User: The target is the ATP-dependent DNA helicase RecQ from Staphylococcus, possibly one domain of it.
Target sequence: MILQLKKLLSNEVEVFTTPFKQKATEKVFINTVEGVDRVLFSQLVEVRKKLSDKLTIAPVSIFSDYTLEEFAKRKPASKQDMINIDGVGSYKLKHYCPAFLETIQNYKAKV
Starting antibody, heavy then light variable domain, each numbered sequentially: VH: QVQLVQSGAELKKPGASVKLSCKASGYTFTKSDISWVKQATGQGLEWIGEILILALVPYYNEKFKGRATLTADKSTSTAYMELRSLRSEDSAVYFCARSTRDTPLDIWGTGTTVTVSS VL: DIQMTQSPSSLSASVGDRVTITCKASDHLLGVLAWYQQKPGQAPRLLISGASKLQTGVPSRFSGSGTGKDYTLTISSLQPEDFATYYCQQDVVIPDTFGGGTKVEIK

Computed backbone of the complex, before any changes:
């Protein structure tokens, strides 16, 4: 639902209006369509969940889906890259970003 | 008035432990984080760690991880630092200081002197 | 860890002098740099956050600047109450680190 709205607002990509299971299948198929690596995005969602559980705050308070999509698209390699992405301020850069940078770095090393 | 009130001076023997307190008042304790900073006599400032008060999650300087434990009690608005296995090099003034999402250490306690002597 | 190198380690100055203190970081701070003043027997006092944001109640003769790895604290006209030790601090990565301090003494 949110992903479909983001795609419509960005004027990118063919819209997928399918049941939940088909969306999971289409996630595999569309992981590179908009420049967003959907395999990496799924890993970043898990990082966000682990942090939000540890910190006892809502997942969106870590990073929005939009910000995680930007991480999956741009694949920042450094704090300098991270701070230029919307939703990344100095507090989040200090406390949250290290886990995401590590995941991105490990992901890039395996592909 | 925003302030951090620290516990009184401590005299300890090598190998002992100390637990310092830092009581916050005049602001919403859970909207801040508390850092602990060491300053030995005539020396600079060394960051020990911080505790994120809302979640009670600590982060440590690796130098002190394993000997320092940071905790807090939301109901009394008090942060604590325990330092174990004390040595003479641990003789210092220990400050607590508040940070927020928007500011670094903007309010400091007056410090607690810890003296470790054999 | 990000190393913070302050210079000079000490300086002597007269009331009315312009004083410049520098802080060099071993990695980019992205403007996330604070300056503190400490007088003997007292806790540090935050002067400047975000490299250049003057804190409430700090006199306008204090200013901060810098980007990347190089930052400066300037006191435009030194006053008697400004004789103290000054520290920079990076707050961009854990662990936080401080510069070694700059002691400003009466000439």
């Amino acid at each position: 639902m949110i992903l479909q709205l983001k795609k419509l607002l960005s004027n990118e990509v063919e819209v997928f209006t399918t049941p939940f299971k088909q969306k999971a299948t289409e996630k595999v198929f569309i992981n590179t369509v908009e420049g967003v690596d959907r395999v990496l995005f799924s890993q970043l969602v898990e990082v966000r969940k682990k942090l939000s559980d540890k910190l006892t705050i809502a997942p969106v308070s870590i990073f929005s889906d939009y910000t995680l999509e930007e991480f999956a698209k741009r694949k920042p390699a450094s704090k300098q890259d991270m701070i230029n992405i919307d939703g990344v301020g100095s507090y989040k850069l200090k406390h949250y970003c290290p886990a995401f940078l590590e995941t991105i770095q490990n992901y890039k090393a395996k592909v | 008035q925003v302030q951090l009130v620290q516990s009184g001076a401590e005299l300890k023997k090598p190998g002992a432990s100390v637990k310092l307190s830092c009581k916050a008042s005049g602001y919403t304790f859970t909207k801040s984080d508390i850092s602990w900073v060491k300053q030995a006599t005539g020396q600079g400032l060394e960051w020990i760690g911080e505790i994120l008060i809302l979640a009670l999650v600590p982060y440590y300087n690796e130098k002190f991880k394993g000997r320092a434990t940071l905790t807090a009690d939301k109901s009394t608005s008090t942060a604590y630092m325990e330092l174990r296995s004390l040595r003479s090099e641990d003789s210092a003034v220990y400050f607590c200081a508040r940070s927020t999402r928007d500011t670094p250490l903007d309010i400091w306690g007056t410090g607690t002197t810890v003296t470790v002597s054999s | 860890d990000i190393q913070m190198t302050q210079s000079p380690s000490s300086l002597s100055a007269s009331v009315g002098d312009r004083v410049t203190i520098t802080c060099k970081a071993s990695d980019h701070l992205l403007g996330v740099l604070a300056w503190y003043q400490q007088k003997p027997g007292q806790a540090p006092r935050l002067l400047i956050s975000g490299a250049s944001k003057l804190q409430t109640g700090v006199p306008s003769r204090f200013s901060g600047s810098g980007t990347g790895k190089d930052y400066t604290l300037t006191i435009s006209s030194l006053q008697p109450e400004d004789f103290a030790t000054y520290y920079c601090q990076q707050d961009v990565v854990i662990p936080d680190t401080f510069g070694g301090g700059t002691k400003v003494e009466i000439k």
Nothing here has been made or tested in a lab; structures and binding effects alike are computed predictions.

User: Start with heavy E50R plus light L30F. Heavy E50, in CDR-H2, forms a salt bridge with the target's K94 and an H-bond to H95, and also packs against H95. Light L30, in CDR-L1, packs against K79, Q80 and I83. What's the effect on binding?

Model: Negative, and the predicted loss is large. The model finds no trustworthy pose, so there are no new contacts to read. A likely factor is charge: R50 would put a positive group where an acid pairs with K94. The pair can't be separated, and the baseline stays as it is.

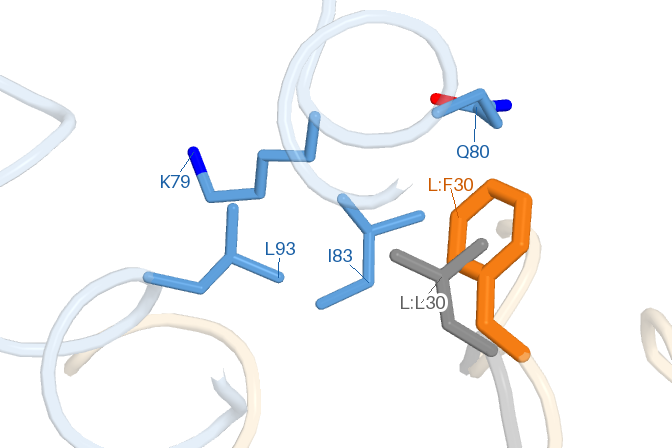
Light L30F laid onto the baseline's pose, near the target's K79, Q80, I83 and L93; old side chain gray, new one orange, target residues blue. Throughout, dashed lines are the polar contacts of just the one model drawn; the text counts only contacts that most of the models share.

User: Now light L30I alone, at that same spot against K79, Q80 and I83. Does this mutant gain or lose affinity for the target?

Model: It is predicted to lose affinity, plainly though not drastically. I30 still packs against Q80 and I83 and picks up L93, but gives up K79. Both side chains are greasy and equal in size, so the difference probably lies in shape: isoleucine branches closer to the backbone. L30 stays.

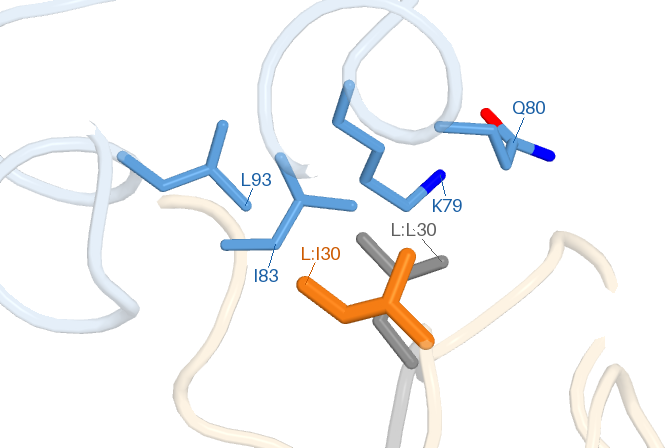
Light L30I beside the target's K79, Q80, I83 and L93.

User: Next, a triple mutant: heavy L54K, heavy R101S and light D91G. Heavy L54 in CDR-H2 only grazes I57. Heavy R101 in CDR-H3 packs against Y91 and H-bonds to Y96. Light D91 in CDR-L3 packs against K94 and forms a salt bridge with it. What is the impact on binding strength?

Model: Binding strength is predicted to decrease. K54 now packs against I57, and S101 still packs against Y91 but loses the H-bond to Y96. G91 hardly meets K94. The lost polar and charged contacts probably outweigh the gain at I57, though the three replacements can't be judged separately. None is kept.

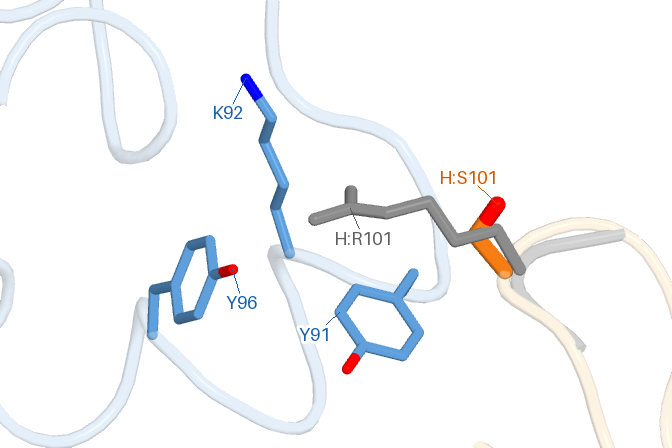
Heavy R101S beside the target's Y91, K92 and Y96.

User: Back to light L30, this time as L30Y, where leucine packs against K79, Q80 and I83. Is binding diminished?

Model: Yes, by a wide margin in the prediction. The Y30 side chain H-bonds to the backbone of Q80 and packs against Q80, I83 and L93, yet contact with K79 goes, and so does the salt bridge between light D91 and K94. The larger, more polar side chain probably fits less well here than leucine. The baseline is unchanged.

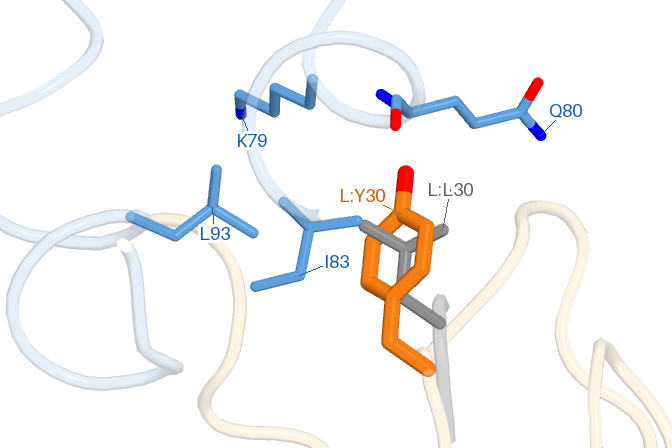
Light L30Y beside the target's K79, Q80, I83 and L93.

User: Another triple: heavy L52Q, light I94L and light D96N. Heavy L52, in CDR-H2, packs against H95. In CDR-L3, light I94 packs against K94 and light D96 forms a salt bridge with it. Increased, decreased or unchanged binding?

Model: Decreased, according to the prediction. Q52 H-bonds to Y91 instead of packing against H95, L94 keeps its contact with K94, and N96 scarcely reaches that lysine. Elsewhere, heavy D33 loses its H-bond to Y91, heavy E50 its salt bridge with K94, and heavy V57 its packing on K54. Lost charge pairing is a plausible cause, since asparagine is neutral, but the blame stays shared. All three revert.

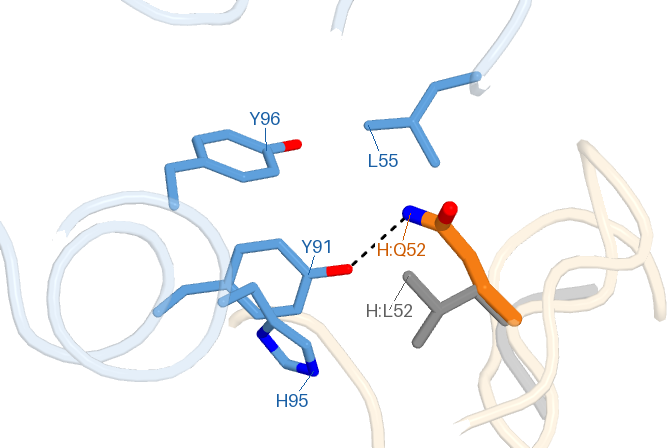
Heavy L52Q beside the target's L55, Y91, H95 and Y96.

User: Take heavy L52G, heavy A55D and light D96N together. Heavy L52 packs against H95, heavy A55 (also CDR-H2) against L55, and light D96 pairs with K94. Does the binder stick better to the target?

Model: No, it is predicted to bind much worse. No reliable pose emerges, so the new side chains can't be assigned contacts. D55 would set a charge beside greasy L55, which may be part of the problem, but the group doesn't say which replacement matters most. The baseline holds.

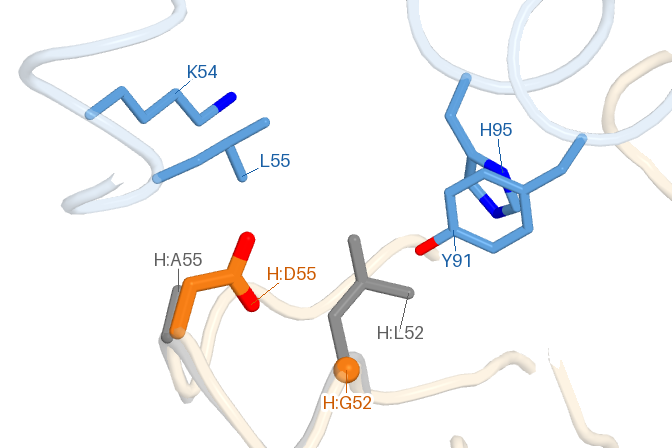
Heavy L52G and A55D laid onto the baseline's pose, near the target's K54, L55, Y91 and H95.

User: What about heavy L54T with light L30P? Heavy L54 just brushes I57, while light L30 packs against K79, Q80 and I83. What's the effect?

Model: Negative, with a large predicted drop. T54 has no steady contact with the target, and P30 keeps only I83. The heavy R101 H-bond to Y96 and the light D91 salt bridge with K94 also vanish. Proline's smaller side chain probably covers less of the surface, though L54T may contribute. Neither is carried forward.

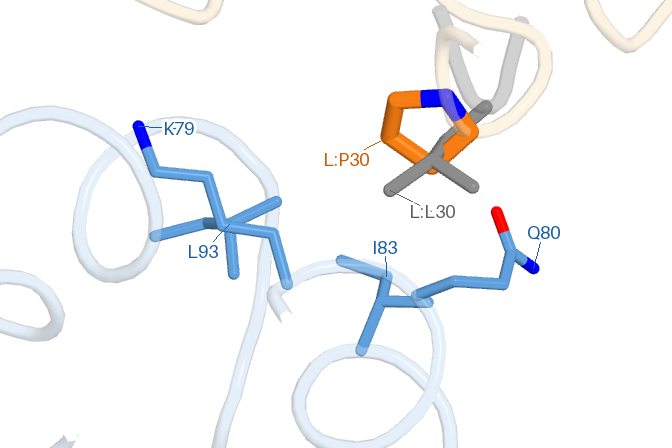
Light L30P beside the target's K79, Q80, I83 and L93.

User: Light D91Y on its own: the aspartate packs against K94 and forms a salt bridge with it. Does this mutant gain or lose affinity?

Model: It is predicted to gain affinity. The contacts alone don't explain that: Y91 hardly touches K94, and the heavy R101 H-bond to Y96 is lost. Heavy E50 and light D96 also pair with K94, so a third acid may be dispensable. Light Y91 joins the baseline.

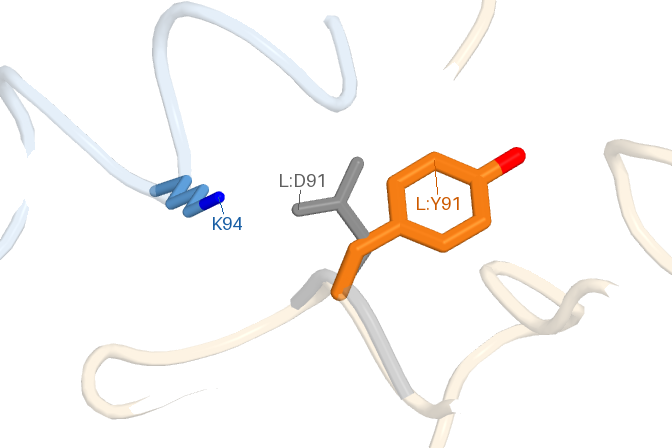
Light D91Y beside the target's K94.

User: From that new baseline, light Y91R. The tyrosine makes only slight contact with K94. What is the impact on binding strength?

Model: Binding strength is predicted to fall sharply. R91 sits close to K94, and two positive charges repel, which is the likely reason. The backbone H-bond from light H28 to K79 disappears too. Y91 stays.

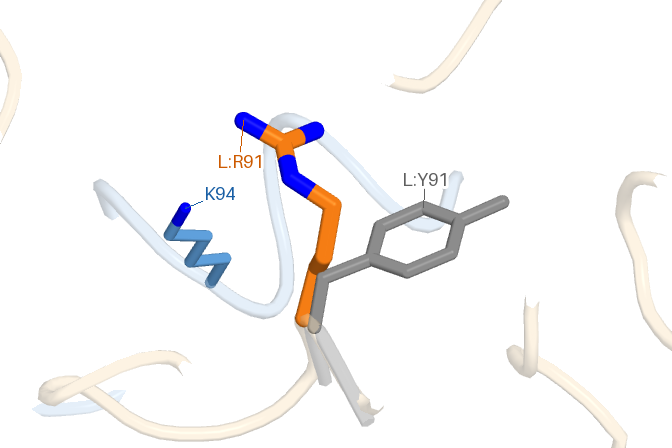
Light Y91R beside the target's K94.

User: Heavy Y59R plus light D27N. Heavy Y59, in CDR-H2, packs against H95; light D27, in CDR-L1, forms a salt bridge with K79. Is binding diminished?

Model: Yes, strongly diminished in the prediction, and the model can't place the mutant with any confidence. N27 has no charge to offer K79, which may hurt, but heavy Y59R changes at the same time and could matter as much. The baseline keeps both original residues.

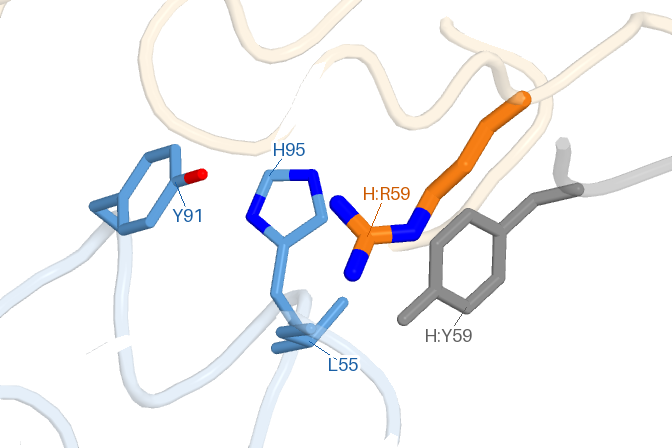
Heavy Y59R beside the target's L55, Y91 and H95.

User: Light L30G with light V93L. L30 packs against K79, Q80 and I83, and V93, in CDR-L3, against K79. Increased, decreased or unchanged?

Model: Decreased, and by a lot, in the prediction. Again there is no dependable pose. Glycine has no side chain with which to replace leucine's packing, a probable factor, while the share due to V93L is unknown. Both are dropped.

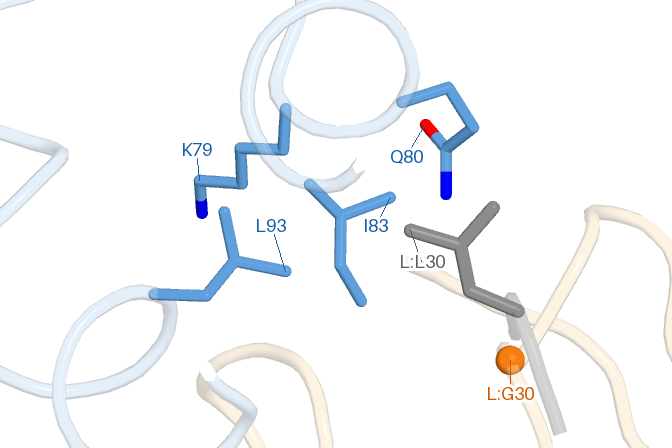
Light L30G beside the target's K79, Q80, I83 and L93.

User: Light D27Y and light D96L remove two acids at once, one paired with K79 and the other with K94. Does that make the binder stick better?

Model: No, the prediction is much worse binding, without a pose to trust. Neither tyrosine nor leucine carries a negative charge to pair with a lysine, so lost charge pairing is the natural inference. Which loss costs more remains open. The aspartates stay.

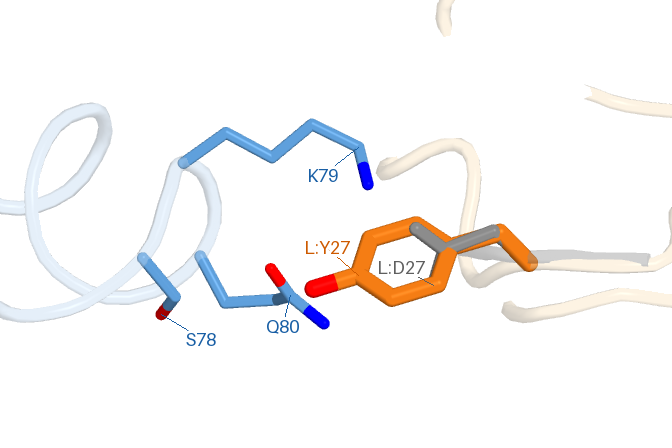
Light D27Y laid onto the baseline's pose, near the target's S78, K79 and Q80.

User: Heavy D33N and light H28E. Heavy D33, in CDR-H1, H-bonds to Y91. Light H28, in CDR-L1, makes a backbone H-bond to K79 and packs against Q80. What's the effect?

Model: Positive, as predicted. N33 only skims Y91 and H95, while E28 keeps both of the histidine's contacts. Those contacts don't account for the gain; a negative charge near K79 might help, but that is a guess, and the two replacements aren't separated. Both enter the baseline.

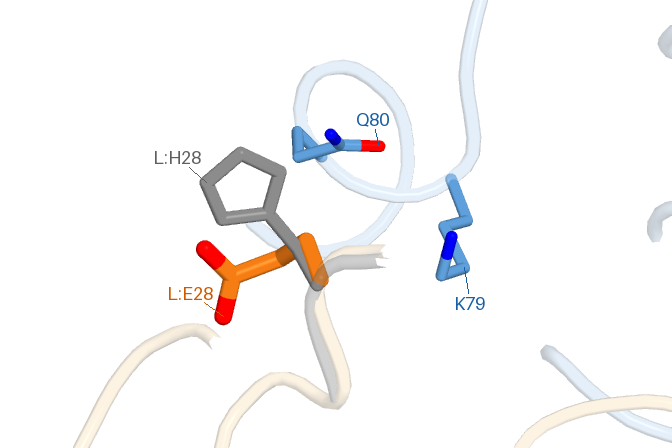
Light H28E beside the target's K79 and Q80.

User: Heavy R101E with light I94L. R101 packs against Y91, with its positive charge near that of K92; I94 packs against K94. Does the mutant gain or lose affinity?

Model: It is predicted to lose a great deal of affinity. The whole pose shifts. The E101 side chain H-bonds to the backbone of G89, and the residue packs against G89 and K92 and adds backbone H-bonds to S90 and Y91. L94 packs against K94 and H95. In exchange, heavy L52 leaves H95, heavy V57 leaves K54, and light D27 loses its salt bridge with K79. The new contacts probably don't repay those losses. R101 and I94 remain.

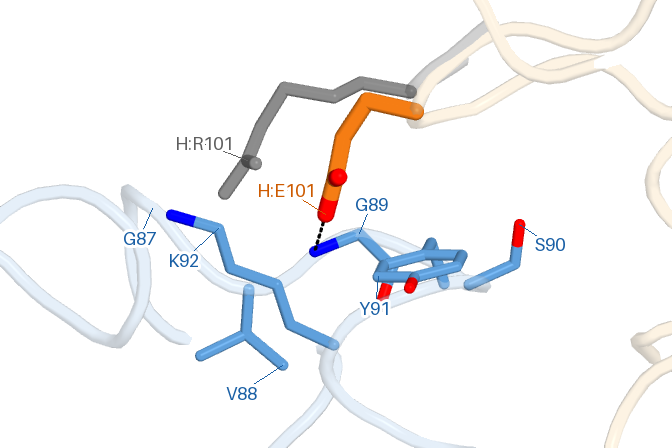
Heavy R101E, with the old binder laid onto the new pose, near the target's G87, V88, G89, S90, Y91 and K92.

User: Heavy E50Q, heavy Y59N and light D27W. E50 pairs with K94 and also contacts H95, Y59 packs against H95, and D27 pairs with K79. What is the impact on binding strength?

Model: A large decrease is predicted, and the pose can't be relied on. Q50 and W27 both lack the negative charge of the acids they replace, a likely contributor. N59 is also much smaller than tyrosine, so the cause stays unresolved. The baseline is untouched.

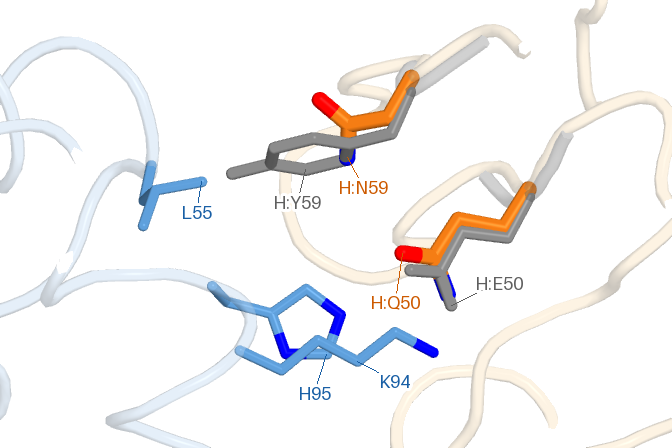
Heavy E50Q and Y59N laid onto the baseline's pose, near the target's L55, K94 and H95.

User: Heavy R101T, light E28D and light L30W. R101 packs against Y91, E28 makes a backbone H-bond to K79 and packs against Q80, and L30 covers K79, Q80 and I83. Is binding diminished?

Model: Yes, the predicted loss is large. T101 still packs against Y91, but D28 scarcely meets Q80. W30 packs against K79, Q80, I83 and L93 and H-bonds to Q80, while light V92 lets go of K79. More contact at position 30 evidently doesn't rescue the group; tryptophan's bulk may be poorly accommodated. No replacement is kept.

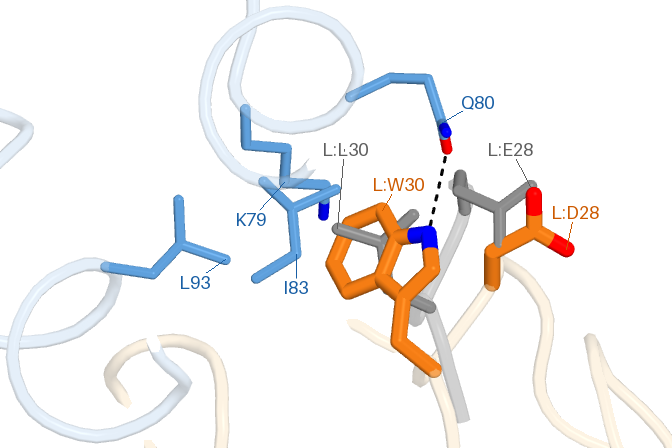
Light L30W and E28D beside the target's K79, Q80, I83 and L93.

User: Heavy L52F, heavy A55G and light V32I. Heavy L52 packs against H95, heavy A55 against L55, and light V32, in CDR-L1, against S90. Increased, decreased or unchanged?

Model: Increased, by prediction. F52 packs against L55 and I57 rather than H95, G55 only grazes L55, and I32 stays against S90. Heavy N33 now H-bonds to Y91 and packs against it. The large aromatic side chain probably suits the greasy L55 and I57, but credit belongs to the trio. All three join the baseline.

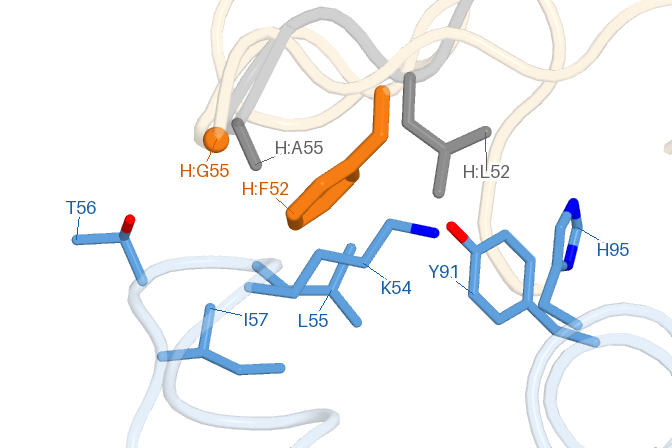
Heavy L52F and A55G beside the target's K54, L55, T56, I57, Y91 and H95.

User: Which design is best overall, and how does it compare with the start?

Model: The baseline with those last three replacements is the best, and its predicted binding is far better than the start's. It carries heavy D33N, L52F and A55G, and light H28E, V32I and D91Y.
Final design, heavy then light: VH: QVQLVQSGAELKKPGASVKLSCKASGYTFTKSNISWVKQATGQGLEWIGEIFILGLVPYYNEKFKGRATLTADKSTSTAYMELRSLRSEDSAVYFCARSTRDTPLDIWGTGTTVTVSS VL: DIQMTQSPSSLSASVGDRVTITCKASDELLGILAWYQQKPGQAPRLLISGASKLQTGVPSRFSGSGTGKDYTLTISSLQPEDFATYYCQQYVVIPDTFGGGTKVEIK

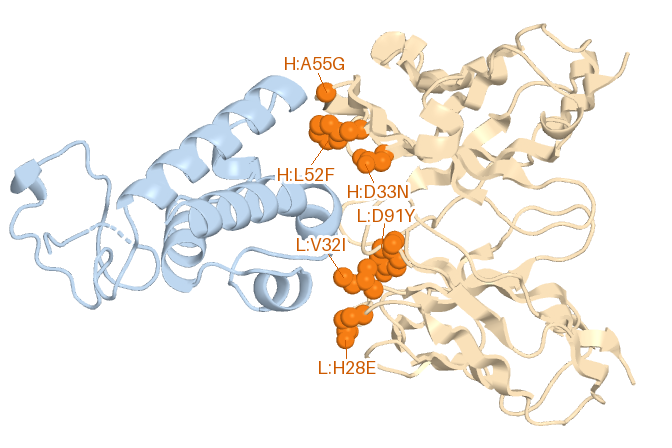
The whole final complex, target pale blue and binder pale orange, with the side chains that differ from the start as orange spheres.

User: So what does this target want from a binder?

Model: The predictions favor acids facing its lysines: heavy E50 and light D96 for K94, and light D27 for K79. Every replacement there falls in a losing group, so the case is consistent but never isolated.

Light 30 favors leucine. Isoleucine and tyrosine each lose on their own, and phenylalanine, proline, glycine and tryptophan appear only in losing groups. Packing against K79, Q80 and I83 seems to need a greasy side chain of leucine's shape, not simply more contact.

Light 91 favors tyrosine over aspartate, and arginine does badly; both comparisons are clean. Avoid adding positive charge near K94.

On the heavy chain, F52 against L55 and I57 belongs to a winning group, while glutamine and glycine there belong to losing ones. At 55, glycine is in a winning group and aspartate in a losing one. Y59 against H95 and R101 against Y91 and Y96 are best left alone, since every group that changes them loses. N33, light E28 and light I32 are reasonable choices too, though each arrives with other replacements and may not deserve the credit.